# Designing a minibinder against a Bacteroidales RHS protein

The target is an RHS repeat-associated core domain-containing protein from Bacteroidales, or possibly one domain of it.

Target sequence: MAWVDPLAEKHFNISLYTYCFDNPINVIDPDGKDGVYIAFPDYKISTPIGKIGNLSHAGVLLINKQGVTKYYEYGRYDPEGRGTVRTIPIPDIVIGKDGTPTEKSLNNTLRVISDKAGHGGKIEGAYIKSDKFQEMKNYTESKKKENSNPKREKYSLTSNNCGTFATDVLKQDPEVKKKSPTIIDPRPNSIVKEYQNKFSTIRYEPTK

Starting 80-residue minibinder: MTLKEFIKKLISAVNKDPSKETYRKAVRELKEYLLENIDVDPDDIEFLVEALEFIWDFLGPKEGIEVFKEALQDIYEMHQ

Folding the sequences together gives this model.
């Protein structure tokens, strides 16, 4: 929807004009919005030798107040086995009048995430309200800059994996960190269940 | 020994004795076979070994053996 609709001339006094001309750019970024722990339970890890199931895969989706999205993953994407951050272009989300994503736009964004990062499989997610979008984004961008560091940490299924990265991003919000469960099983499909128990659940089922 | 014969050997061993010792031995033998017989980066072989041992440690013998067998079948299909 045109948030501010210049074609709706009954809104001739509408704040779009005021907003566009009188609004200082610094006002447009009120506190961040939300983060989503994304898991792909049916994901098989591919290697040049073969595929490995039952470990799943994870990423983190960040959403600001305007619905702008950033999606990040951490994986063994480097030839020397070092942990590597990647980002994937995905659709922005439409924020409804109640301040939450519309169901249609969230589902569409999850579908694209599944296609590009999840092999078209289902998603289990934990939706986490936060006002620390910028802190989470800063953390992920800092980790992404580490991609050029040849001495960076190696990827490890038990201690430095796609799931632990996603939770580390979300824990940049101290309230999320305080509420976060203790994780014993570091598999993403196990982590997401623990987070769903503490936060809100979202799901995507492919139509196939 | 062919890849097919080797995989059958490993599956038979873990089915006969689903103990941690037998499993770890089977994973070691798989690692050695792959290093000698498949032209793949040794770091990828180490990652596979880490994954198989992790699966056993967290899932136990029943699910761990099933994932192991699936991985062996996939290796066979990819490298035969």

The target's site combines strands and loops from Ile45 to Leu55 with loops around Arg76, Leu157 and Arg187. Every structure and effect here is predicted, with no binding measurements involved. Each trial mutates the parent, the best binder so far, and only improvements carry forward.

## Helix 3 and its neighbors

Q: Binder Phe47 touches target Ile45, Thr47, Arg76, Tyr155 and Leu157, while Ala51 touches target Ile52. What happens with Phe47 to Ile and Ala51 to Tyr?

A: Predicted affinity decreases. No reliable binding geometry emerges, so lost aromatic packing and crowding are only possible explanations.

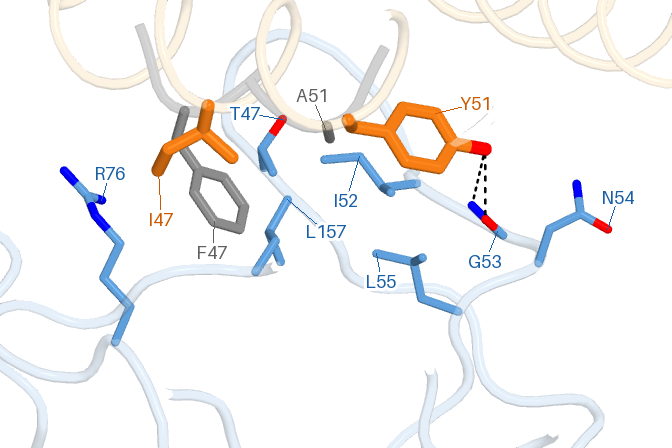
Phe47 to Ile and Ala51 to Tyr near target Ile52 and Leu157, with old side chains gray, new ones orange and target residues blue. Only one of the repeated predictions is pictured each time, with dashes for its possible hydrogen bonds; some don't hold up in repeat predictions, and the text doesn't count them.

Q: Binder Asp43 hydrogen-bonds through its backbone to target Arg76; Glu50 touches target Leu157 and hydrogen-bonds to its backbone. What if both become Leu?

A: A weaker binder is expected, and its placement is uncertain. Leucine cannot supply glutamate's side-chain hydrogen bond, which may contribute.

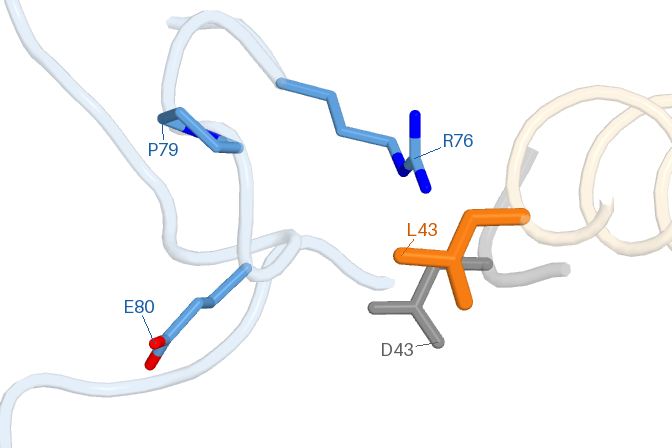
Asp43 to Leu near target Arg76, Pro79 and Glu80.

Q: Binder Asp43 bonds to target Arg76, Ile45 touches target Ile49, and Met78 touches target Ile49 and Gly50. What about Asp43 to Trp, Ile45 to Tyr and Met78 to Ser?

A: Predicted affinity hardly changes. Trp43 reaches target Pro79, Glu80 and Lys154, and Ser78 bonds to target Lys51's backbone, but Tyr45 only grazes target Pro48. Gains and losses may cancel.

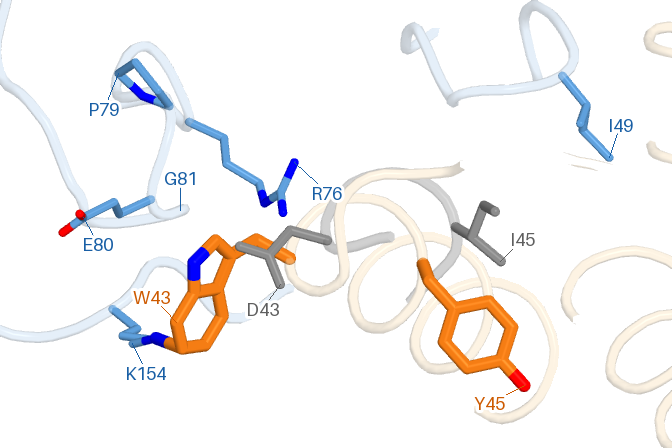
Asp43 to Trp and Ile45 to Tyr near target Ile49, Arg76 and Pro79.

Q: Binder Ile55 touches target Leu55, Phe58 touches target Asp185 and Pro186, and Phe47 lies against target Tyr155 and its neighbors. How do Phe47 to Glu, Ile55 to Met and Phe58 to His fare?

A: They are predicted to destabilize the complex, leaving no dependable structure. Burying glutamate's charge could be costly, even near target Arg76.

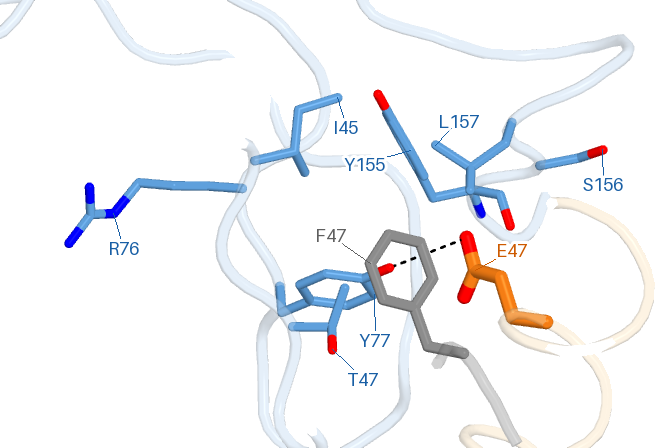
Phe47 to Glu near target Arg76, Tyr155 and Leu157.

Q: Binder Ile55, Phe58 and Ile75 cover target Leu55, Asp185–Pro186 and Ile49, respectively. What follows from Ile55 to Val, Phe58 to Met and Ile75 to Val?

A: Expected binding stays about level. Val55 retains target Leu55, Met58 retains target Asp185, and Val75 just brushes target Ile49. These hydrophobic replacements seem tolerated.

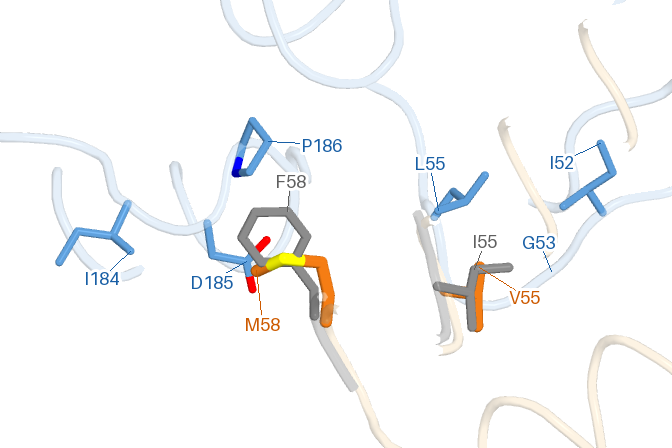
Phe58 to Met and Ile55 to Val near target Leu55, Asp185 and Pro186.

Q: Binder Asp44 touches target Pro48 and forms a salt bridge with target Arg76. Leu48 touches target Ile49 and, like Ala51, target Ile52. What about Asp44 to Gly, Leu48 to Ser and Ala51 to Gln?

A: Predicted affinity decreases, with no trustworthy arrangement to inspect. Removing both a charge pair and hydrophobic packing is a plausible cause.

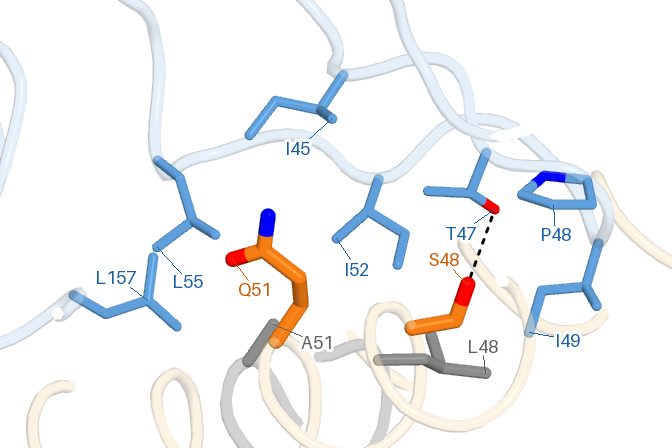
Ala51 to Gln and Leu48 to Ser near target Ile49 and Ile52.

Q: Binder Phe47 occupies the patch around target Tyr155, and Leu59 touches target Asn54. What if both become Met?

A: This design is expected to bind more weakly, and its contacts are uncertain. Every nonaromatic replacement of Phe47 has accompanied a loss, suggesting the ring matters, though none is tested alone.

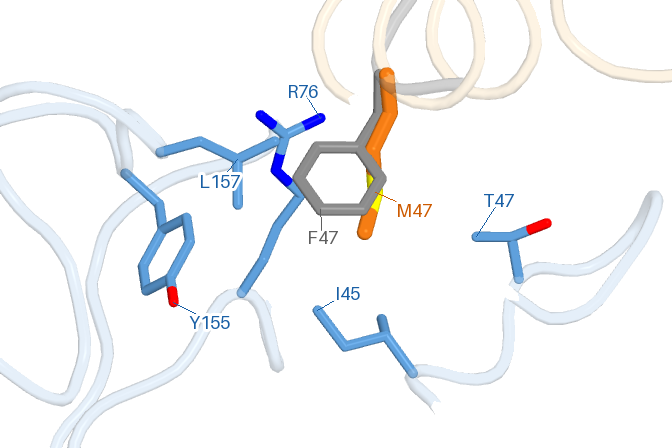
Phe47 to Met near target Arg76, Tyr155 and Leu157.

## Helices 3 and 4 along the target's strands and loops

Q: Binder Asp43 bonds to target Arg76, Leu59 touches target Asn54, and Met78 touches target Ile49 and Gly50. What do Asp43 to Asn, Leu59 to Ser and Met78 to Lys do?

A: Predicted affinity increases greatly, and this becomes the parent. Asn43 keeps the backbone bond. Ser59 hydrogen-bonds to target Arg187, Lys78 to the backbones of target Thr47 and Pro48, and binder Glu63 to target Asn54. Better pairing of polar groups may explain the gain, but credit belongs to the whole set.

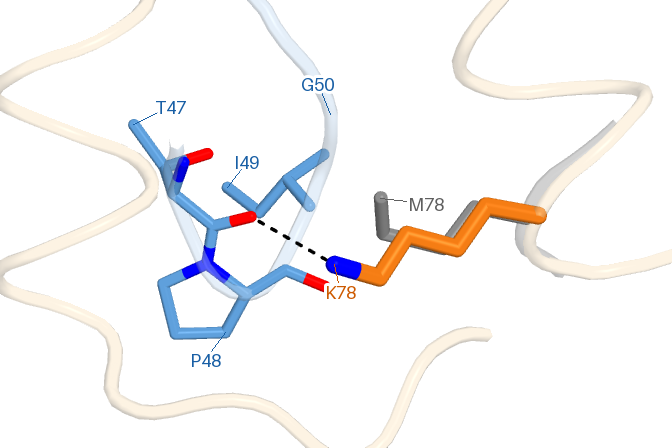
Met78 to Lys near target Thr47, Pro48 and Ile49.

Q: Binder Ile55 touches target Asn54 and Leu55. Ala71 grazes target Lys51, while Asp74 touches that lysine and bonds to its backbone. What about Ile55 to Tyr, Ala71 to Gly and Asp74 to Thr?

A: A much weaker binder is expected. Tyr55 keeps the same partners, but Gly71 has no stable contact and Thr74 loses the hydrogen bond. That loss, and glycine's tendency to loosen helices, could contribute.

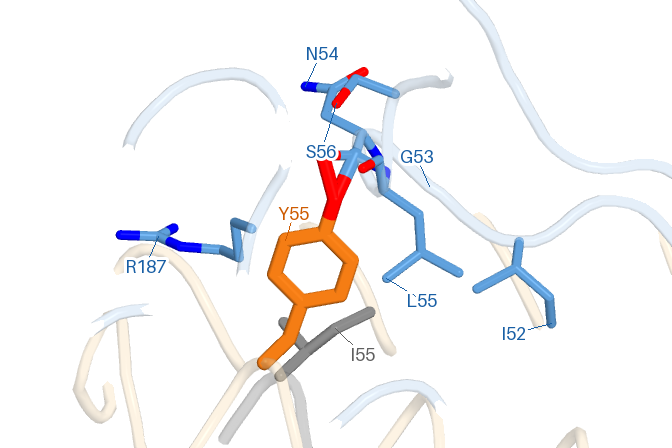
Ile55 to Tyr near target Asn54 and Leu55.

Q: Binder Asp44 contacts target Pro48, Ile49 and Arg76; Leu48 touches target Ile49 and Ile52. How do Asp44 to Glu and Leu48 to Phe fare?

A: The pair is predicted to stabilize the complex and carries forward. Glu44 preserves the salt bridge, while Phe48 spreads across target Thr47, Ile49, Gly50 and Ile52. Broader packing may outweigh the loss of binder Lys78's hydrogen bonds.

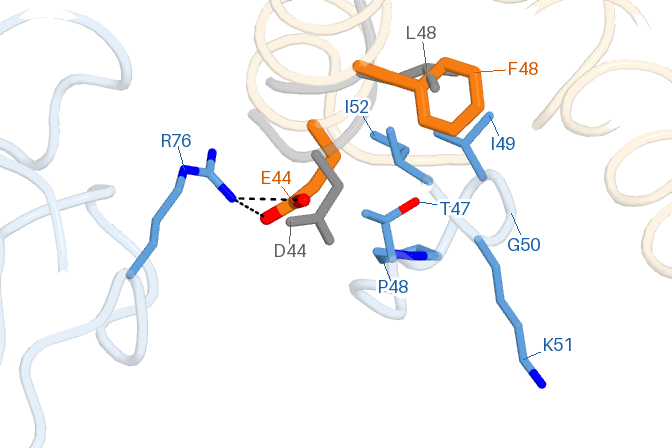
Asp44 to Glu and Leu48 to Phe near target Ile49, Ile52 and Arg76.

Q: Binder Ile45 touches target Ile49, Ser59 now bonds to target Asn54 and Arg187, and Glu70 skims target Lys44. What happens with Ile45 to Leu, Ser59 to Lys and Glu70 to His?

A: Predicted affinity decreases sharply. Leu45 keeps its partner and His70 makes no lasting contact. Lys59 gives up both hydrogen bonds and brings positive charge beside target Arg187, so repulsion probably contributes.

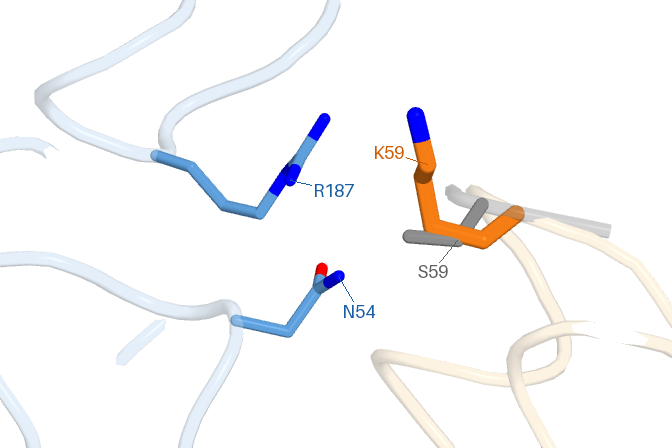
Ser59 to Lys near target Asn54 and Arg187.

Q: Binder Glu44 touches target Pro48 and pairs with target Arg76; Ile45 touches target Ile49. What about Glu44 to Arg and Ile45 to Val?

A: These mutations are predicted to destabilize the complex. Val45 still reaches target Ile49, so the likelier cause is replacing a salt bridge with two neighboring positive charges.

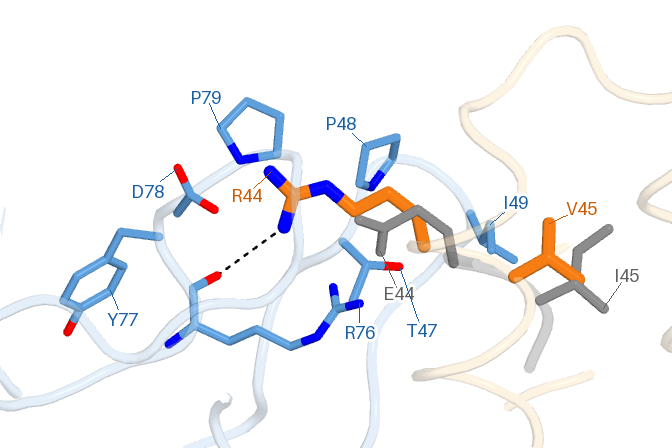
Glu44 to Arg and Ile45 to Val near target Ile49 and Arg76.

Q: Binder Glu44 pairs with target Arg76, and Ser59 bonds to target Asn54 and Arg187. What follows from Glu44 to Asp and Ser59 to Gly?

A: Predicted affinity is essentially unchanged, so the parent stays. Asp44 keeps the salt bridge, suggesting either acid serves. Gly59 loses serine's bonds, but a new salt bridge from binder Glu63 to target Arg187 may compensate.

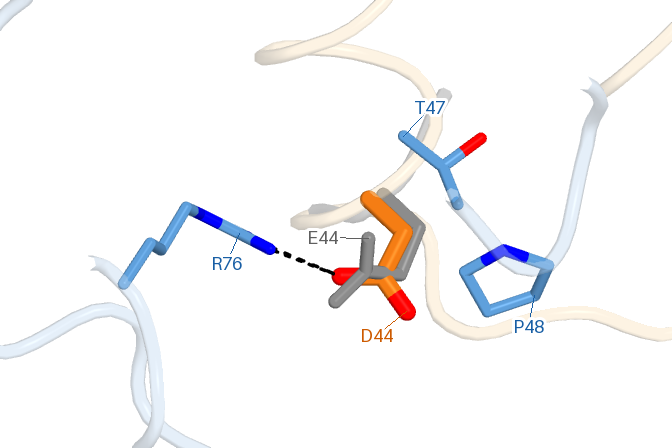
Glu44 to Asp near target Pro48 and Arg76.

## Around target Ile52 and Leu157

Q: Binder Ala51 touches target Ile52, and Ala71 grazes target Lys51. What do Ala51 to Trp and Ala71 to Leu do?

A: The result is expected to be a far weaker binder. Leu71 remains marginal. Trp51 adds contacts with target Gly53 and Leu157, including a hydrogen bond to the glycine's backbone, but binder Ile55 loses target Leu55. The rigid ring may disrupt neighboring packing.

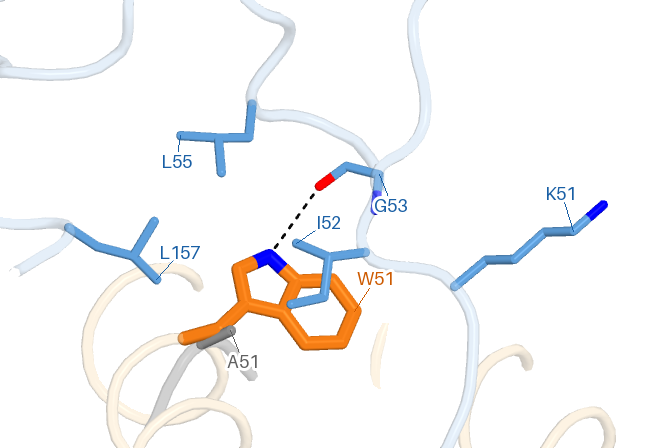
Ala51 to Trp near target Ile52, Gly53 and Leu157.

Q: Binder Phe47 touches target Arg76, Tyr155 and Leu157; Ala51 touches target Ile52; Phe58 touches target Asp185 and Pro186. What about Phe47 to Trp, Ala51 to Met and Phe58 to Met?

A: Predicted affinity increases, and all three are kept. Trp47 holds the same partners, and Met58 touches target Asp185 and Arg187. Met51 reaches target Ile45, Ile52, Leu55 and Leu157, while binder Leu52 also meets target Ile52. Flexible, nonpolar methionine may suit this hydrophobic patch better than bulky Tyr or Trp or polar Gln, though its effect is not isolated.

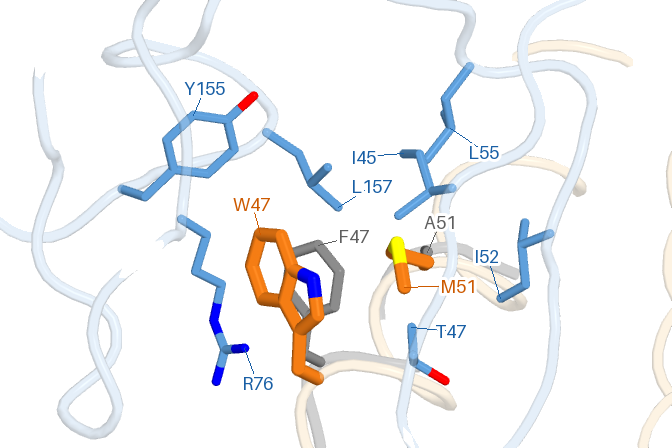
Ala51 to Met and Phe47 to Trp near target Ile52, Tyr155 and Leu157.

## The whole interface

This last design is the best overall, with predicted affinity far above the start. It carries Asn43, Glu44, Trp47, Phe48, Met51, Met58, Ser59 and Lys78.

Final sequence: MTLKEFIKKLISAVNKDPSKETYRKAVRELKEYLLENIDVDPNEIEWFVEMLEFIWDMSGPKEGIEVFKEALQDIYEKHQ

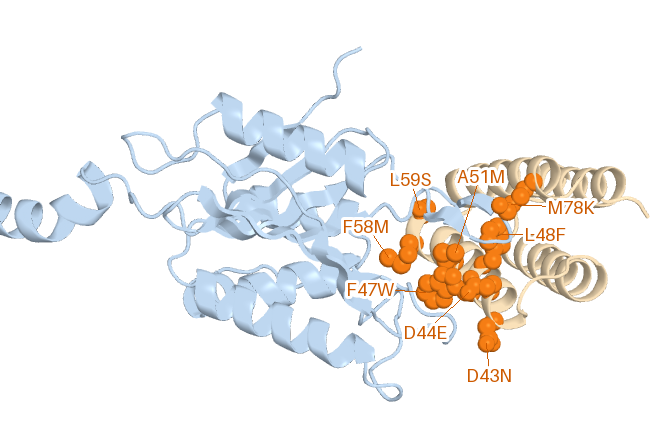
The final complex, with the target pale blue, the binder pale orange and side chains that differ from the start as orange spheres.

The predictions favor a hydrophobic face on binder helix 3: an aromatic at 47 against target Tyr155 and Leu157, Phe at 48 across target Ile49 and Ile52, and flexible Met at 51. Binder Phe54, never mutated, extends this face toward target Pro186.

Around that core, they favor an acid at binder position 44 facing target Arg76, a small residue at 59, and binder Asp74 bonded to target Lys51's backbone. They disfavor positive charge at binder positions 44 and 59, nonaromatic residues at 47, and large rings at 51. Because mutations always come in groups, each preference remains an inference.